Client: The target is Jg6674 protein from Papilionoidea, possibly one domain of it: MCFGINKRMKGATVFIFMAAVALASAQQYTDRFDGVNVDEVIMNPRLLDAYIKCALEIGKCTAEGRELKSHIQDALENNCAHCTKIQRGWVHKVIGHLINNKPEYWQRLVDKYDPKRTYTVKYEKDLKTIKA

The starting design is a 73-residue minibinder: SPEAKEARKLFQDHRVLMRGRAERSKRPKLMVERMGKVMDALEAELNAMPEPTIDDVVGLMSTANIAYLILSQ

Backbone model:
Amino acid sequence: MCFGINKRMKGATVFIFMAAVALASAQQYTDRFDGVNVDEVIMNPRLLDAYIKCALEIGKCTAEGRELKSHIQDALENNCAHCTKIQRGWVHKVIGHLINNKPEYWQRLVDKYDPKRTYTVKYEKDLKTIKA
Amino acid sequence: SPEAKEARKLFQDHRVLMRGRAERSKRPKLMVERMGKVMDALEAELNAMPEPTIDDVVGLMSTANIAYLILSQ
């Protein structure tokens, strides 16, 4: 969907967004997490919750949320075969946080993207830091 | 309502994130000013909603993120 990203924009912000979208119509989305500190996202439970619900397809997605979803999907389906070094770094931080602190979300992601646990066992072994 | 209260809190959390992102940009004084105005406009839209949902705020977050990428060019 070439132009569907911002259909829900409201009145006061429309002029800013419309001008920006027109200038960026040929712009490629290469790294939507540029300048974002992944630790700040992880430390904000509401922010993380919204992004993970997008990845589980039970909540609405931002464009950045779709990018995070694709990297979680790639990690679980292909061992992050299509991840850049930077993307692998922050997707592993997110996965590690889910394994250790949000196990219900982690299990749901595994059930959705790696139900045979082909790559999941390695992530759990490598990234689990706290045991009961 | 509980969802509207949670949605407004989500927006504020994202506003903090966007300020931090602007502070780490190549032109932090400029980007903090620009993003401050963007987030003020988005907050005014949010405040005009009697019962915002989480998905309403996710839409505003998407607008903010795209504005950041464009304005940082």

Where does it sit?

Consultant: Binder helix 1 lies against target E40, V41, R46 and L47 and the loop around G35. Helix 3 meets target K60 through E64. All structures here, and all gains, losses and ties, are computed rather than measured.

Client: Trial 1 changes binder D to G at position 13, R to P at position 24 and E to D at position 45. What happens?

Consultant: D13 forms a salt bridge with target R46, and R24 with target E40; E45 has no stable partner. The variant is predicted to bind far worse. It has no reliable placement, plausibly because glycine and proline remove both charges and destabilize helix 1.

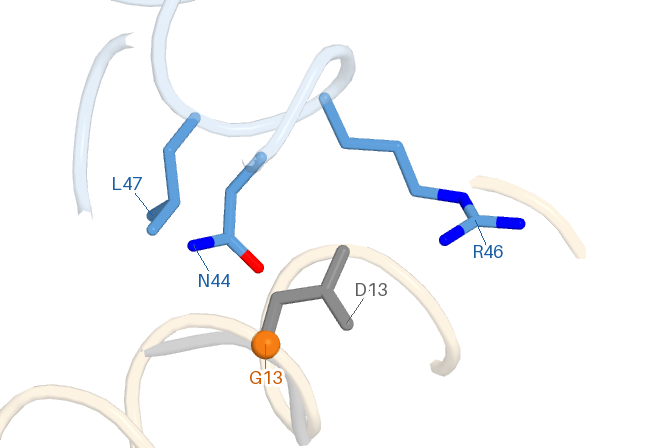
D to G at position 13 near target N44, R46 and L47, with the old side chain gray, the new orange and target residues blue. In every panel, a dashed line is a polar contact in that particular model; only those that persist from model to model count as bonds in the text.

Client: Trial 2 makes D to F at position 55 and I to T at position 66.

Consultant: D55 hydrogen-bonds to the backbone of target K60, while I66 makes no lasting contact. The pair is computed to be strongly unfavorable, with uncertain docking. Phenylalanine's inability to form that bond may contribute.

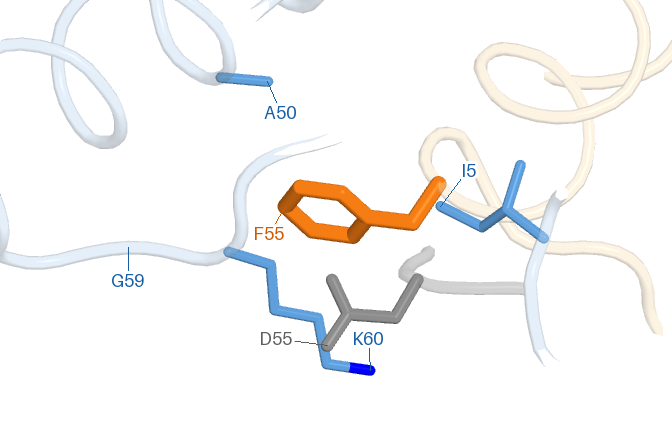
D to F at position 55, near target G59 and K60.

Client: Trial 3 pairs T to I at position 63 with I to T at position 66.

Consultant: Neither original residue consistently touches the target. Predicted binding is about the same. The replacements also stay clear, which probably explains the tie, and the starting design remains the parent sequence.

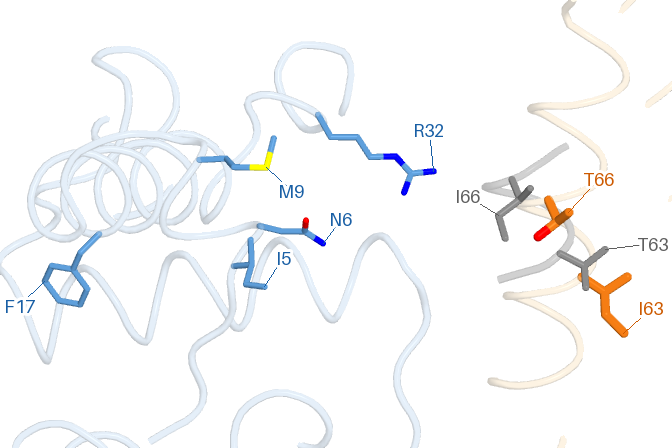
T to I at position 63 and I to T at position 66, with target I5, N6 and R32.

Client: What about trial 4, L to Y at position 17 and D to E at position 55?

Consultant: L17 rests against target E40, V41 and L47, and D55 against target K60. This design is predicted to bind much worse. No dependable pose emerges, so contacts cannot say which substitution is responsible.

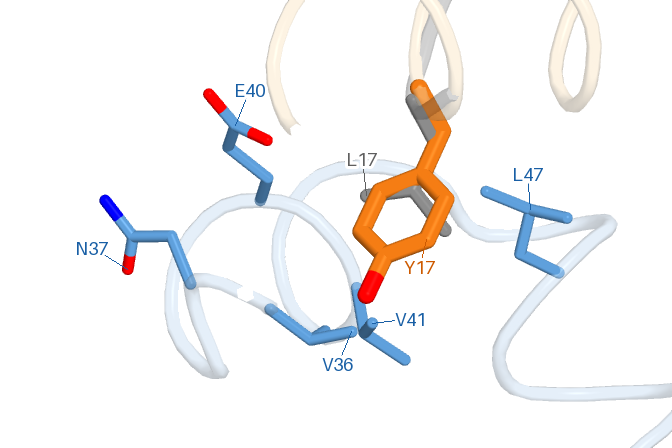
L to Y at position 17, beside target E40, V41 and L47.

Client: Trial 5 is R to N at position 24.

Consultant: R24 bonds to target E40 and the G35 backbone. The substitution is computed to be unfavorable, leaving the placement unclear. Short, neutral asparagine presumably cannot replace the salt bridge.

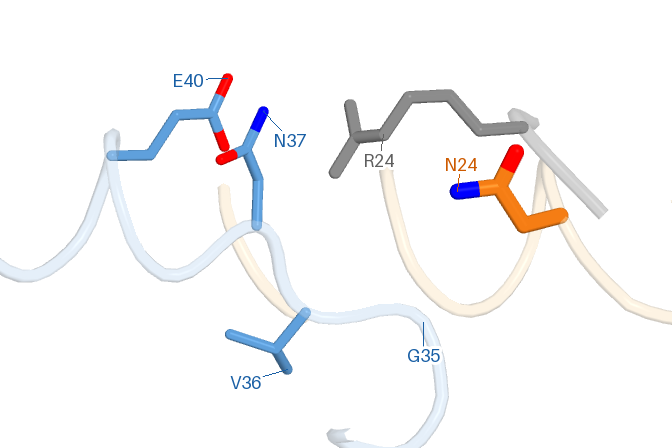
R to N at position 24, near target G35 and E40.

Client: Trial 6 combines L to V at position 10, R to S at position 24 and E to D at position 45.

Consultant: L10 lies against target R46 and L47, R24 pairs with target E40, and E45 is outside the interface. Far worse binding is predicted, without a settled pose. Shorter side chains may sacrifice both packing and charge pairing.

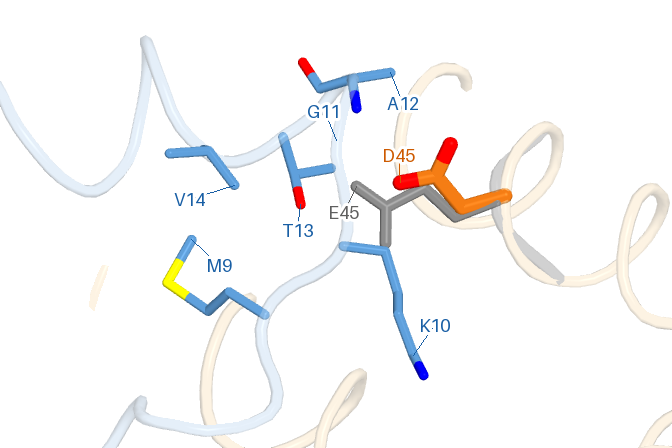
E to D at position 45, with target M9 through V14.

Client: Trial 7 has E to T at position 45, M to A at position 49 and S to Y at position 62.

Consultant: Only binder S62 has a steady partner, target T62. The combination is computed to be very unfavorable. Docking becomes doubtful; perhaps tyrosine is too bulky here, though its effect is not isolated.

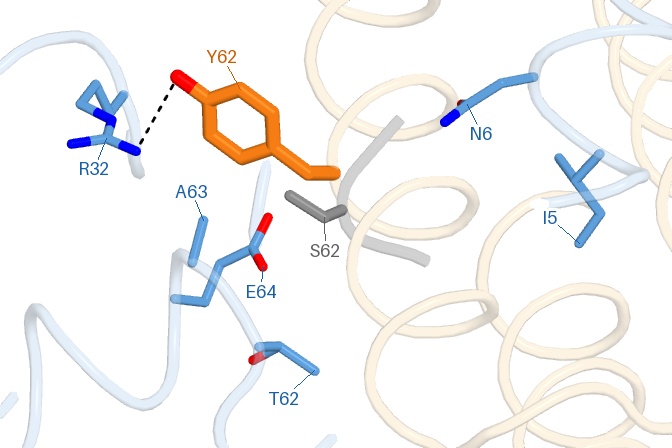
S to Y at position 62, near target T62, A63 and E64.

Client: And trial 8, R to D at position 21?

Consultant: R21 donates hydrogen bonds to the target backbone at R32 and D34. The variant is predicted to bind worse and cannot be placed reliably. Aspartate probably lacks the reach and donor groups this backbone suits.

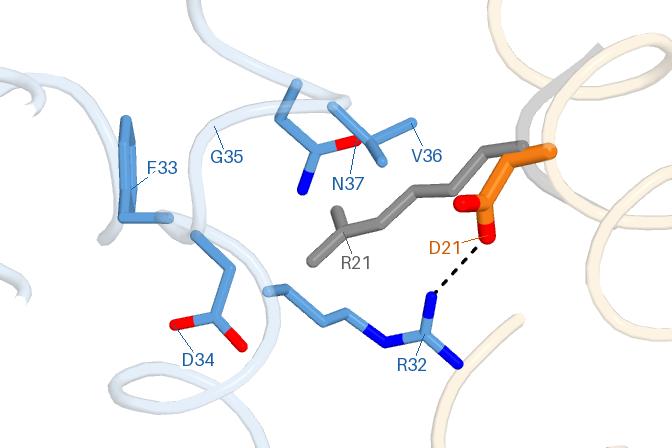
R to D at position 21, beside target R32 through N37.

Client: Trial 9 brings K to R at position 9, L to R at position 10 and L to K at position 69.

Consultant: K9 and L10 touch target R46, while L69 grazes target R32 and E64. Predicted binding is much worse, with no clear pose. Extra positive charge beside target R46 may be repelled.

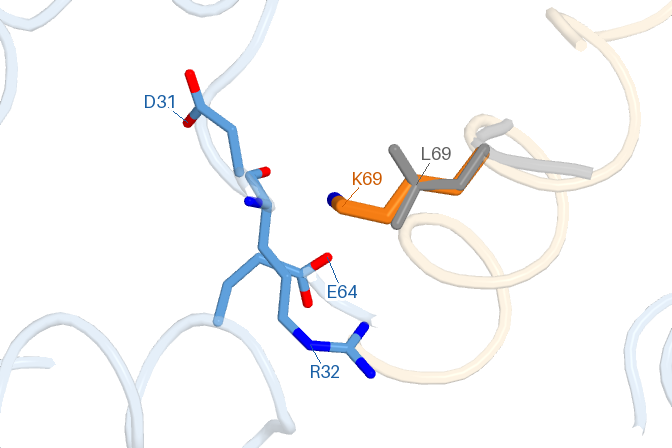
L to K at position 69, near target D31, R32 and E64.

Client: Trial 10 makes L to M at position 10, R to M at position 21 and A to T at position 41.

Consultant: L10 contacts target R46 and L47, R21 bonds to the target backbone, and binder A41 has no regular partner. Together these are computed to be unfavorable. The pose is unresolved, but losing arginine's hydrogen bonds could contribute.

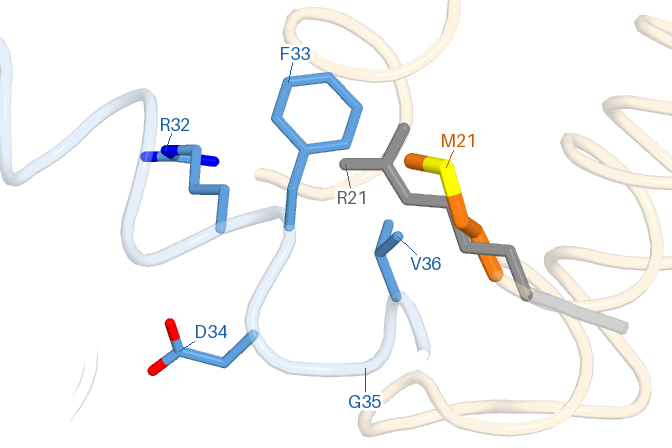
R to M at position 21, beside target R32 through V36.

Client: Trial 11 is K to L at position 9.

Consultant: K9 leans on target R46, bringing positive charges together. The variant is predicted to bind better and becomes the parent sequence. Leucine keeps the packing and likely relieves repulsion, although binder R21 loses its bond to target D34.

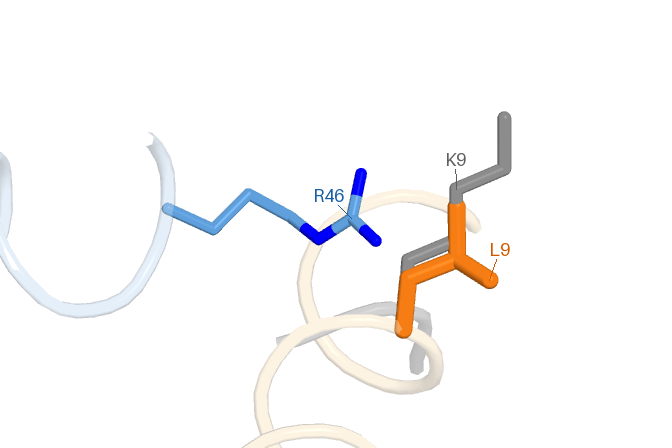
K to L at position 9, beside target R46.

Client: Trial 12 tries R to F at position 21, R to L at position 24 and S to M at position 62.

Consultant: These residues bond to target R32, E40 and A63, respectively. The set is computed to be highly unfavorable. No convincing pose remains, plausibly because nonpolar side chains cannot supply those polar links.

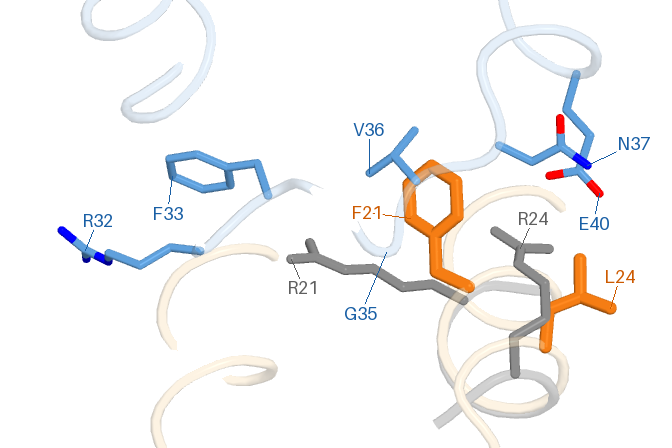
R to F at position 21 and R to L at position 24, near target R32, V36 and E40.

Client: Trial 13 takes D to F at position 55 alone.

Consultant: D55 touches target K60 and bonds to its backbone. The design is predicted to bind worse. Phenylalanine retains only the packing, suggesting that the hydrogen bond or negative charge matters.

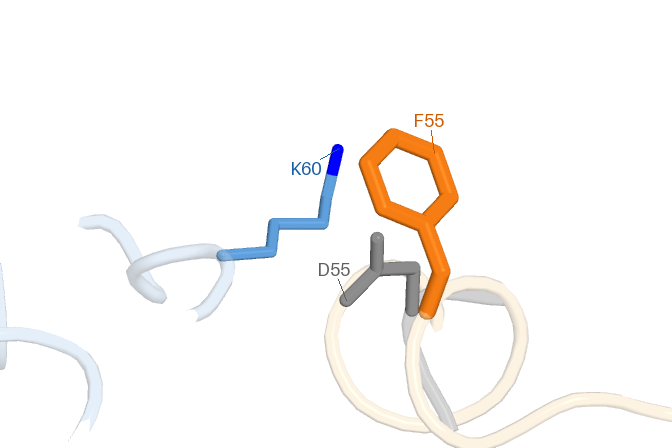
D to F at position 55, beside target K60.

Client: Trial 14 combines L to Y at position 17, R to Q at position 21 and G to E at position 59.

Consultant: L17 covers target E40, V41 and L47, R21 bonds to target R32, and binder G59 skims target K60. The trio is computed to be favorable and is carried forward. Y17 keeps the packing and bonds to target N37's backbone, Q21 bonds to target G35's backbone, and E59 forms a salt bridge with target K60. Any of these could contribute.

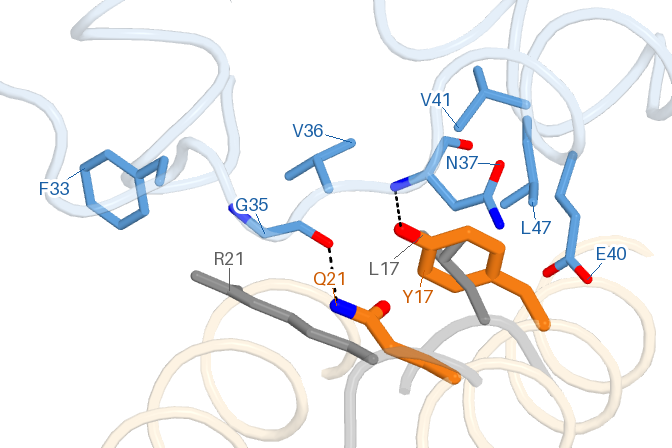
L to Y at position 17 and R to Q at position 21, with target G35, N37, E40 and L47.

Client: Trial 15 makes N to Q at position 65 and Y to F at position 68.

Consultant: N65 hydrogen-bonds to target E64; Y68 has no persistent contact. Better binding is predicted, and both substitutions join the parent sequence. In a shifted pose, Q65 bonds to target Y51, T62 and the backbone of A63 and E64, while F68 stays unengaged. Binder Y17 trades its bond to target N37 for one to E64, and binder Q21 loses its backbone bond. Glutamine's longer reach is a plausible cause, though untested alone.

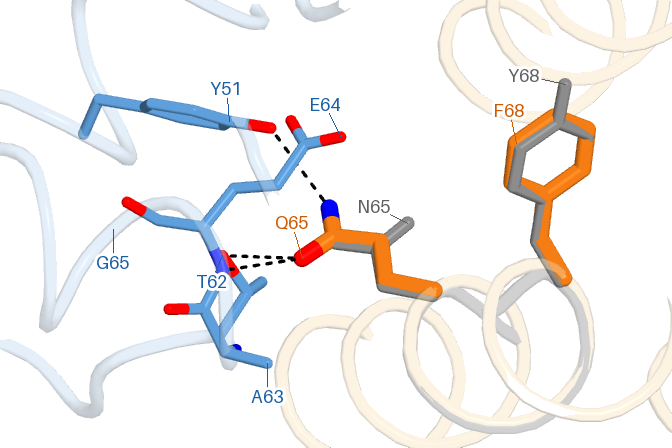
N to Q at position 65 and Y to F at position 68, near target Y51, T62 and E64.

Client: Trial 16 has H to K at position 14 and M to L at position 61.

Consultant: H14 sits against target L47, and M61 against target T62. The pair is predicted to bind far worse. K14 gains bonds to target Y51 and E64, but binder Q65 loses its bond to that tyrosine and L61 hardly reaches target T62. Disturbing established contacts may outweigh adding new ones.

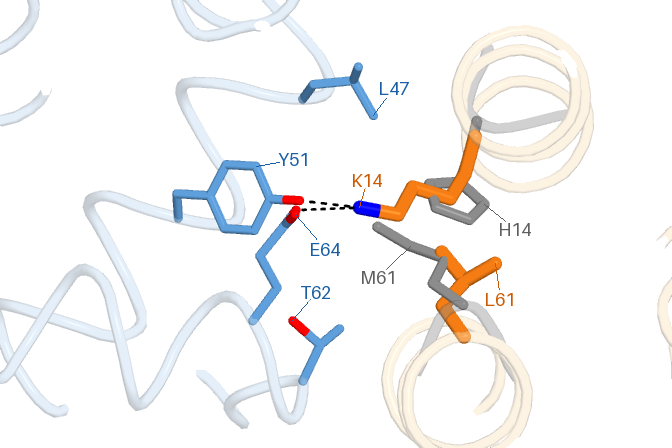
H to K at position 14 and M to L at position 61, with target L47, Y51, T62 and E64.

Client: Trial 17 makes Q to A at position 21 and E to G at position 59.

Consultant: Q21 now only brushes the target around G35, while E59 pairs with target K60. Computed binding is essentially unchanged, so the parent sequence stays. The pose shifts, A21 has no steady contact and the salt bridge disappears. Both positions seem dispensable here, hinting that Y17 mattered most in trial 14.

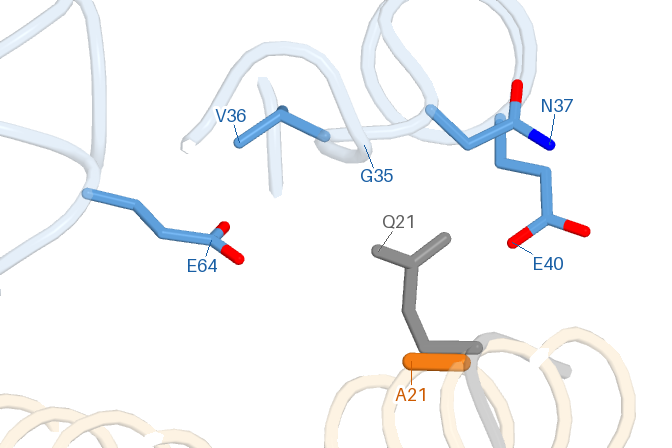
Q to A at position 21, near target G35, V36 and N37.

Client: Trial 18 tries D to A at position 13, Y to Q at position 17 and S to A at position 62.

Consultant: D13 bonds to target N44 and R46, Y17 spans target E40, V41, L47 and E64, and S62 bonds to target A63's backbone. The result is computed to be strongly unfavorable. It lacks a trustworthy pose, perhaps because both helices lose anchors.

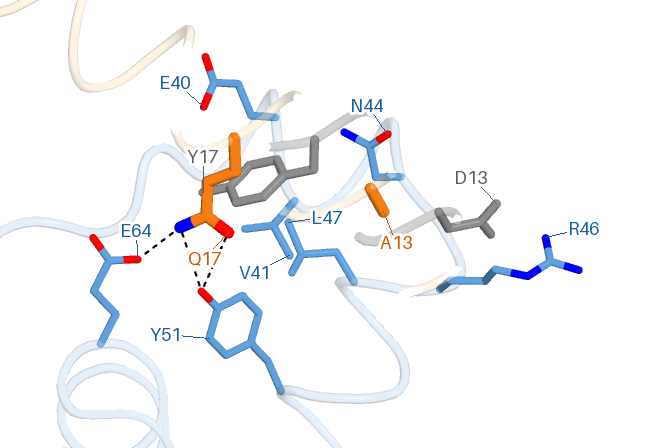
Y to Q at position 17 and D to A at position 13, near target N44, R46, L47 and E64.

Client: Which design is best overall?

Consultant: The one from trial 15, which is predicted to bind far better than the start, with a confidently modelled interface. It carries L9, Y17, Q21, E59, Q65 and F68: SPEAKEARLLFQDHRVYMRGQAERSKRPKLMVERMGKVMDALEAELNAMPEPTIDDVVELMSTAQIAFLILSQ

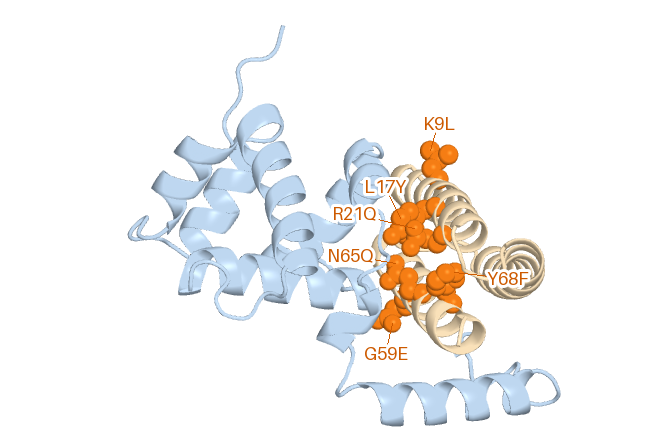
The final complex, target pale blue and binder pale orange, with side chains that differ from the start as orange spheres.

Client: What does this target want from a binder?

Consultant: On binder helix 1, the predictions favor nonpolar L9 and L10 against target R46, with acidic E6 and D13 pairing with its charge. Tyrosine at position 17 covers target V41 and L47 while offering a hydrogen bond, and arginine at 24 reaches target E40.

On helix 3, they favor aspartate at 55 for target K60, methionine at 61 and small serine at 62 against target T62, and glutamine at 65 for target Y51 and the nearby backbone.

They argue against positive charge near target R46, aspartate at binder position 21, shortening R24, and phenylalanine at 55. Helix breakers in helix 1, bulk at 62 and lysine at 14 also look risky, though that evidence comes only from combined substitutions.